# Substitutions in a minibinder against a Turicimonas Hpt domain-containing protein

The target is an Hpt domain-containing protein from Turicimonas.

Target sequence: MEESKKQILAEAGINVTKALNSFMQMEPMYEKFLNKFCLDPSFENLEQAVEVKDEDLAHLSSHTLKGISATLGMEKLYQLLLEQDNHFKKHEFEAGYDMLPQIKEEYLKMIEAIKK

Starting binder: VEELVEKVLEKIMEYMKPSMRKIFEERWGELYKVVFVYKISTYLRTGDEQLLRNFIQFLRSMADMFDLDAEVVINIVKEALKQ

A model of the two together, with the target as the first chain:
């Protein structure tokens, strides 16, 4: 992985150092997980679930995206999804749905940083 | 080592809820398998305990992602490493 790419990711708020420590410095594998994040349908499923108020799909999608975000060092996205996941666990579904705009903004920022 | 990792992942998947197992098998499992093969084979070759500690942290994040008890996942892996 190029140092210029690590800098782009870090400037977007990704904790590259922490993520690479978890990956035992397997930089090519970390890149593959980042690219897979861009293809994973969890955010699209979350959007659909919020639109139709599918409680189970919203919770599953939020939890899944939270775990992926944590693995990749996407700390702001992780914290937003952690809060949303906690709302869903407490059956506070409208509060969780209301977080979608903030989550979308951060999600798109992560996608842009990975694709640069 | 691939056969060992396949058995390890099959045991871990037995603890997954059906929805999480489907996500693992269809979307993320191939990448996790590659990480497991690399980390397990490297540990078996070197005995590097720092590598094992780092792998355990990776296992904790995996367990959280798939709604698993981290200690169950860690124990499955540790038992496999004794063989």

All structures and binding effects described here are computed, not measured.

## Round 1: Phe58Met

Phe58Met, in the binder's third helix, scores below the starting design. The phenylalanine rests against target Ser22 and Phe23, whereas the methionine variant cannot be placed reliably on the target. A flexible chain may be a poor stand-in for the flat ring, and Phe58 stays.

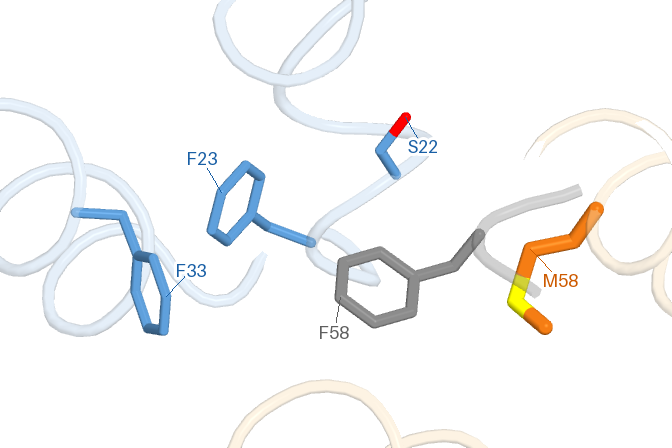
Phe58Met, with the old side chain in gray, the new one in orange, and target Ser22, Phe23 and Phe33 in blue. Only one of the repeated predictions is pictured each time, with dashes for its possible hydrogen bonds; the text goes by what most predictions agree on, which may be fewer bonds.

## Round 2: Val34Gln

Val34Gln, in the second helix, gives a large predicted gain. Like valine, glutamine lies against target Met29, but its amide also reaches target Lys32. That hydrogen bond plausibly explains the gain, even as binder Leu51 loses contact with target Met24. This becomes the best design so far.

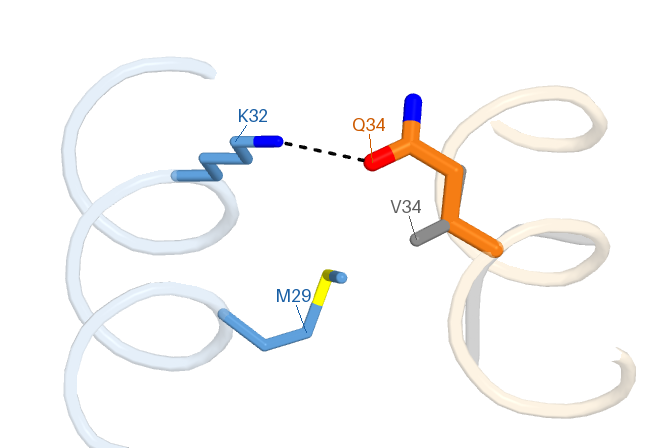
Val34Gln with target Met29 and Lys32.

## Round 3: Phe58Leu

Phe58Leu ranks far worse than the best design so far and is dropped. In this background the ring meets target Phe23 and Met24, while leucine only grazes target Ser22. Binder Leu51 regains target Met24, but leucine at 58 seems too short to cover the same surface.

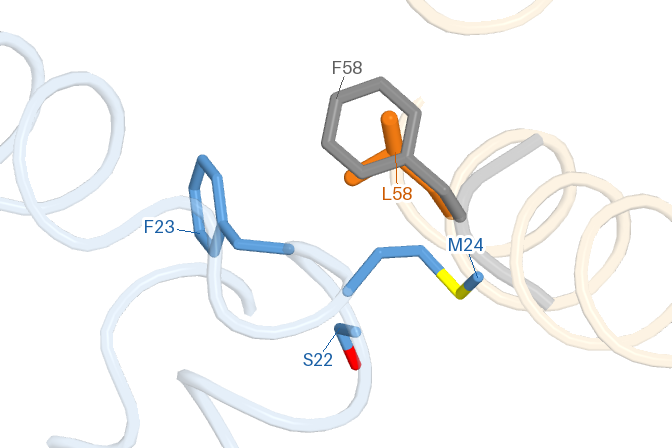
Phe58Leu beside target Ser22, Phe23 and Met24.

## Round 4: Arg27Tyr

Arg27Tyr, in the second helix, brings a large predicted loss. Arg27 makes a backbone hydrogen bond to target Lys36, and also forms a salt bridge with the target's Asp40, leans on its Pro41 and hydrogen-bonds to its Ser42. The tyrosine variant has no trustworthy pose, perhaps because a rigid ring cannot follow arginine's path. Arg27 stays.

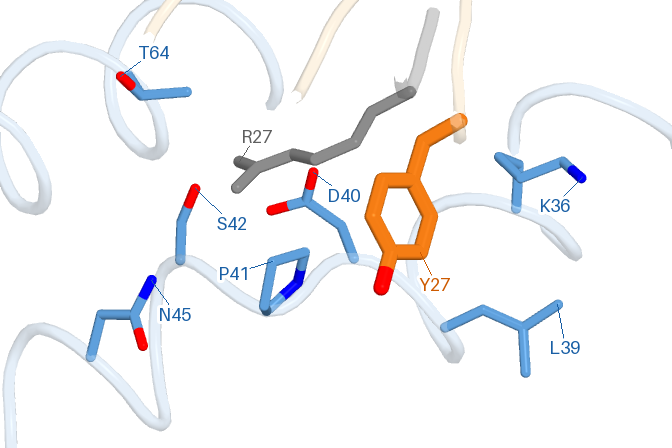
Arg27Tyr near target Lys36, Asp40, Pro41 and Ser42.

## Round 5: Met20Tyr

With Met20Tyr, in the second helix, the design ranks better. Methionine here contacts only target His63, while tyrosine spans target Leu60 and His63, a surface likely to suit a ring. Elsewhere, binder Lys39 gains a hydrogen bond to the backbone of target Ser22, binder Asp64 a salt bridge with target Lys66, and binder Leu51 contact with target Met24. Binder Ser61 loses its hydrogen bond to target Thr71. Tyr20 is carried forward with Gln34.

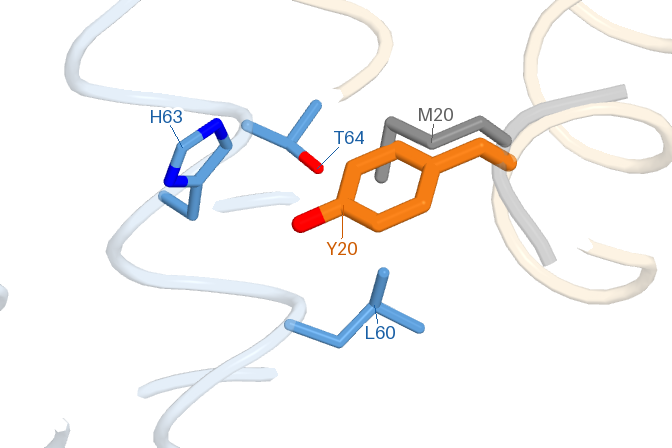
Met20Tyr with target Leu60, His63 and Thr64.

## Round 6: Phe58Tyr

Phe58Tyr scores far below the best design so far. Phenylalanine sits against target Phe23, and adding a hydroxyl leaves the binding mode uncertain. The site may lack room or a partner for a polar ring tip, so phenylalanine remains.

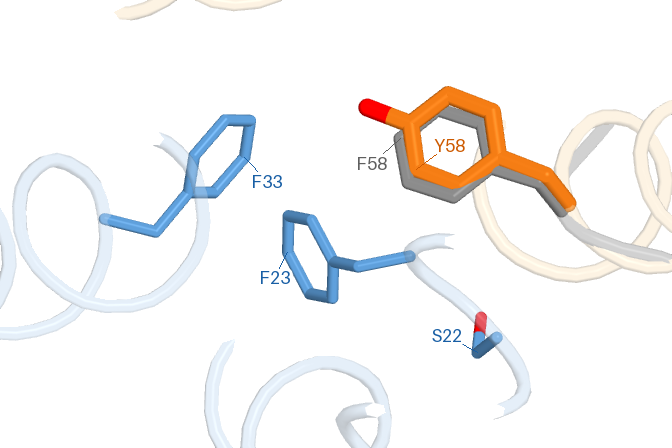
Phe58Tyr laid onto the earlier design's pose, with target Ser22, Phe23 and Phe33.

## Round 7: Tyr38Met

Tyr38Met, in the second helix, ranks about level and is not adopted. Either side chain lies against target Met26, which binder Lys39 now also touches. Nonpolar contact seems sufficient here, with or without a ring.

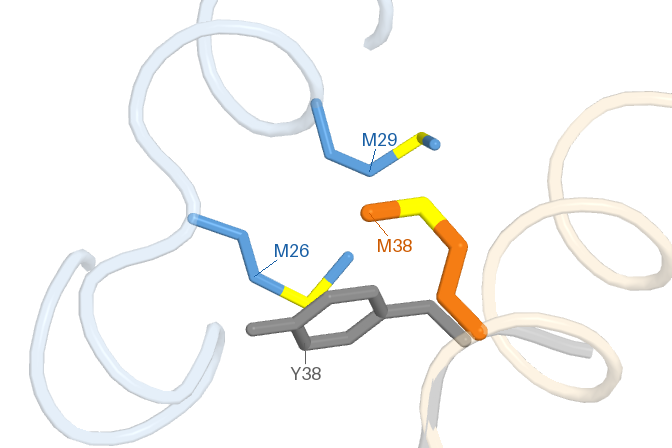
Tyr38Met beside target Met26 and Met29.

## Round 8: Asp67Ser

Asp67Ser, in a binder loop, leaves the ranking essentially unchanged. Both residues merely brush target His63, so the charge probably matters little at this edge of the interface. Asp67 is retained.

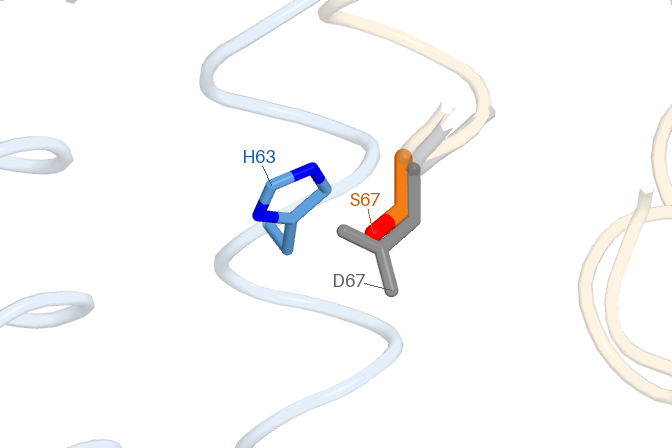
Asp67Ser with target His63.

## Round 9: Tyr20Leu

Tyr20Leu is a predicted loss. Leucine keeps the contact with target Leu60 but gives up target His63, suggesting that the ring's reach matters. Binder Met65 gains a backbone hydrogen bond to that histidine, while binder Lys39 loses its bond to target Ser22. Tyr20 stays.

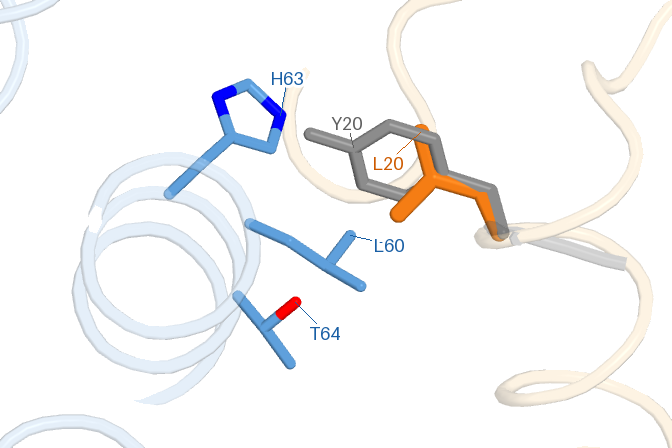
Tyr20Leu near target Leu60, His63 and Thr64.

## Round 10: Trp28Phe

Trp28Phe, in the second helix, ranks far worse and is discarded. Tryptophan nestles among target Phe33, Lys36, Asp40 and Ile68 and hydrogen-bonds to that aspartate. The variant yields no dependable model of the complex. Phenylalanine is smaller and lacks the indole NH, and either difference could be responsible.

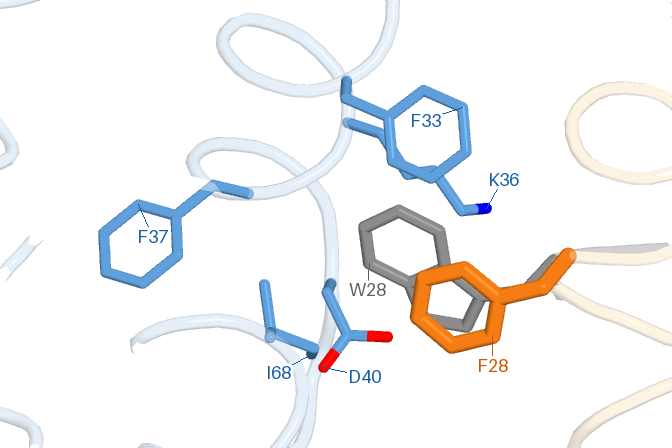
Trp28Phe among target Phe33, Lys36, Phe37, Asp40 and Ile68.

## Round 11: Arg27Ala

Arg27Ala produces a large predicted loss. Alanine preserves the backbone hydrogen bond to target Lys36 but no longer reaches target Asp40, Pro41 or Ser42, which probably accounts for much of the cost. The bond from binder Lys39 to target Ser22 and the salt bridge from binder Asp64 to target Lys66 also disappear. Arginine is kept.

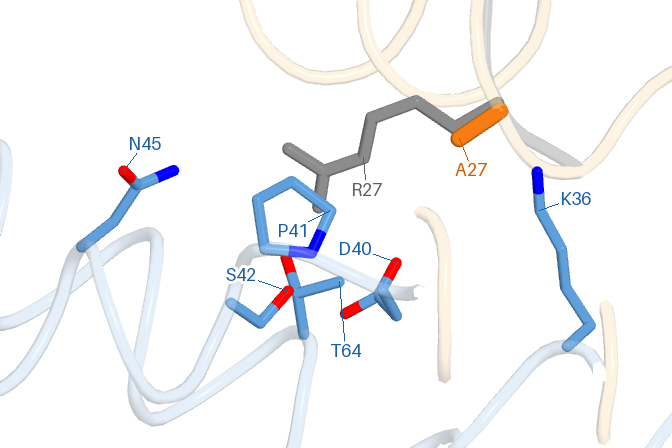
Arg27Ala with target Lys36, Asp40, Pro41 and Ser42.

## Round 12: Ile23Val

Ile23Val, in the second helix, scores on a par with the best design so far. Isoleucine touches target Leu60 and Thr64, and the shorter valine only Leu60. The threonine contact appears dispensable, though Ile23 remains.

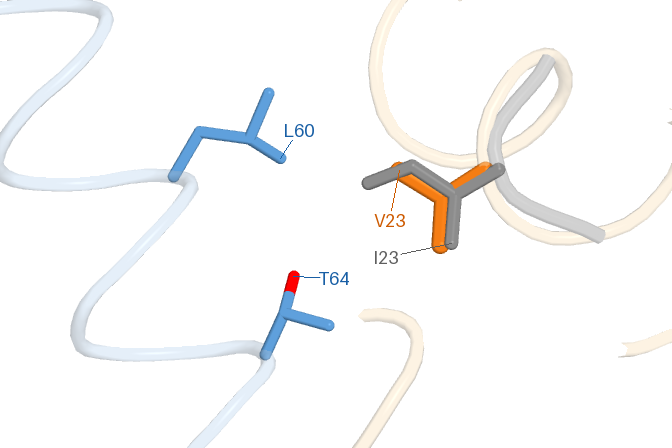
Ile23Val beside target Leu60 and Thr64.

## Round 13: Tyr20Trp

Tyr20Trp scores far below the best design so far and is set aside. Tryptophan meets target Leu60 and His63 just as tyrosine does, so the contacts do not explain the result. The larger ring may fit less comfortably.

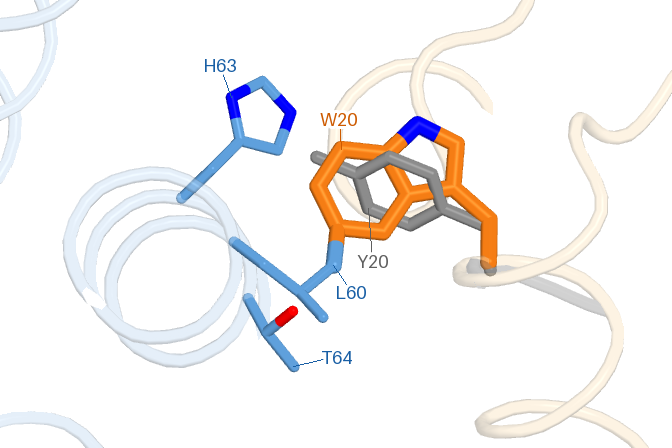
Tyr20Trp with target Leu60, His63 and Thr64.

## Round 14: Lys39Gly

Lys39Gly, in the second helix, ranks better. Lysine hydrogen-bonds to the backbone of target Ser22 and lies on target Met24, which glycine hardly reaches. However, binder Val35 now meets target Met26, binder Asn54 target Asn21, and binder Phe55 target Met24. Removing the long, charged chain may let its neighbors settle closer around this target loop. Gly39 joins Tyr20 and Gln34 in the best design so far.

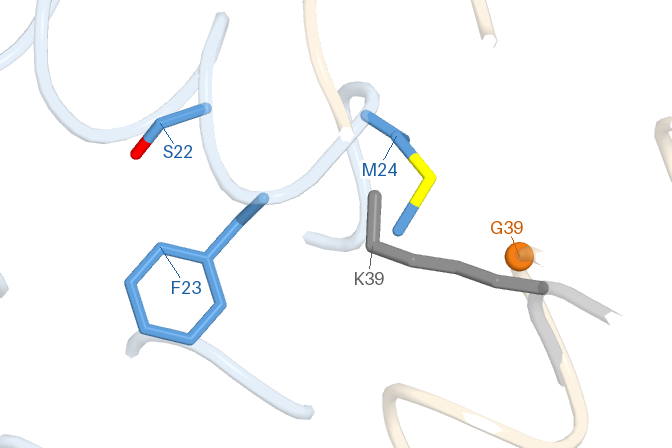
Lys39Gly near target Ser22, Phe23 and Met24.

## Round 15: Arg27Met

Arg27Met makes no appreciable difference to the ranking. Methionine forfeits the salt bridge and the hydrogen bond to target Ser42, yet keeps the backbone bond to target Lys36 and lies along target Asp40 and Pro41. Set beside tyrosine and alanine, tried in earlier backgrounds, this suggests that length and flexibility matter more than charge. Arg27 stays.

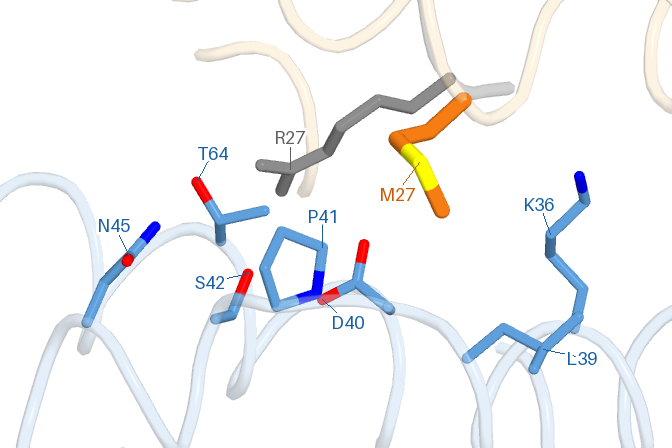
Arg27Met beside target Lys36, Asp40, Pro41 and Ser42.

## Round 16: Met62Ser

Met62Ser, in the third helix, scores about the same and is not carried forward. Serine sits against target Thr71, which methionine only skims. Binder Trp28 gains contact with target Phe37, binder Ser61 a backbone hydrogen bond to target Thr71, and binder Asp64 packing against target Lys66. In exchange, binder Tyr32 leaves target Phe33, and binder Gln34 and Asn54 lose hydrogen bonds to target Lys32 and Asn21, respectively. These shifts may cancel.

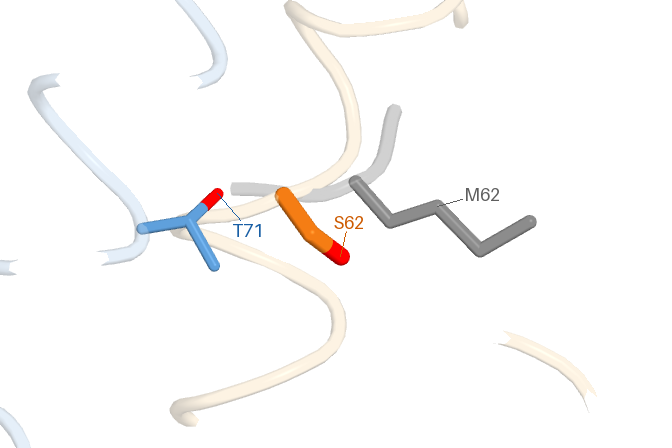
Met62Ser with target Thr71.

## Round 17: Gln57Glu

Gln57Glu, in the third helix, is predicted to be roughly neutral. Amide and carboxylate alike make only glancing contact with target Ser22, so the added charge probably has little to act on. Binder Ser61 gains a hydrogen bond to target Thr71 without evident benefit, and Gln57 remains.

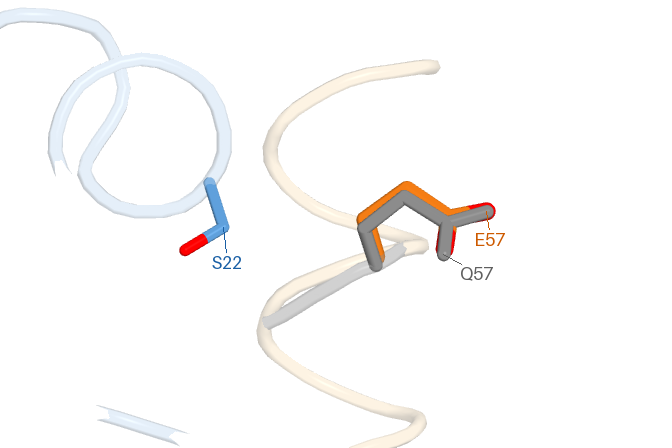
Gln57Glu near target Ser22.

## The final design: Met20Tyr, Val34Gln and Lys39Gly

The best design overall comes from round 14. It ranks far better than the start, and its interface is predicted with confidence.

Final binder: VEELVEKVLEKIMEYMKPSYRKIFEERWGELYKQVFVYGISTYLRTGDEQLLRNFIQFLRSMADMFDLDAEVVINIVKEALKQ

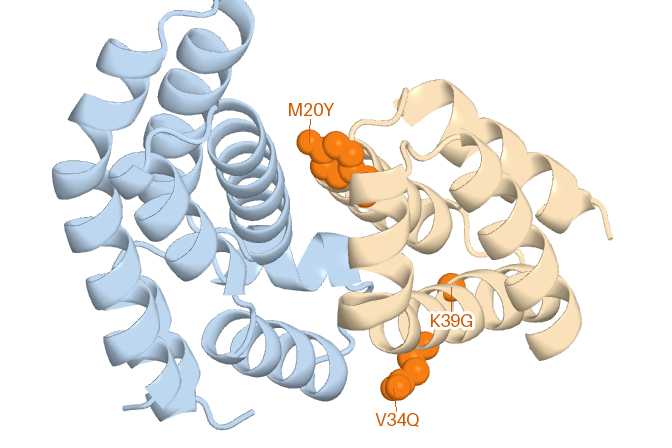
The final complex, with the target in pale blue, the binder in pale orange and the side chains that differ from the start as orange spheres.

The predictions favor a binder that presents its second and third helices, with well-matched aromatic side chains. Binder Trp28 sits between target Phe33, Asp40 and Ile68, binder Phe58 against target Ser22, Phe23, Phe33 and Thr71, and binder Tyr20 across target Leu60 and His63. They also favor a long, flexible arginine or methionine at binder position 27, a glutamine at 34 that can reach target Lys32, and glycine over lysine at 39.

Binder positions 23, 38, 57, 62 and 67 each tolerate the one alternative tried. The predicted choices to avoid are phenylalanine at 28, alanine or tyrosine at 27, leucine or tryptophan at 20, and methionine, leucine or tyrosine at 58. At these positions shape appears to count, and hydrophobic or aromatic character alone is not enough.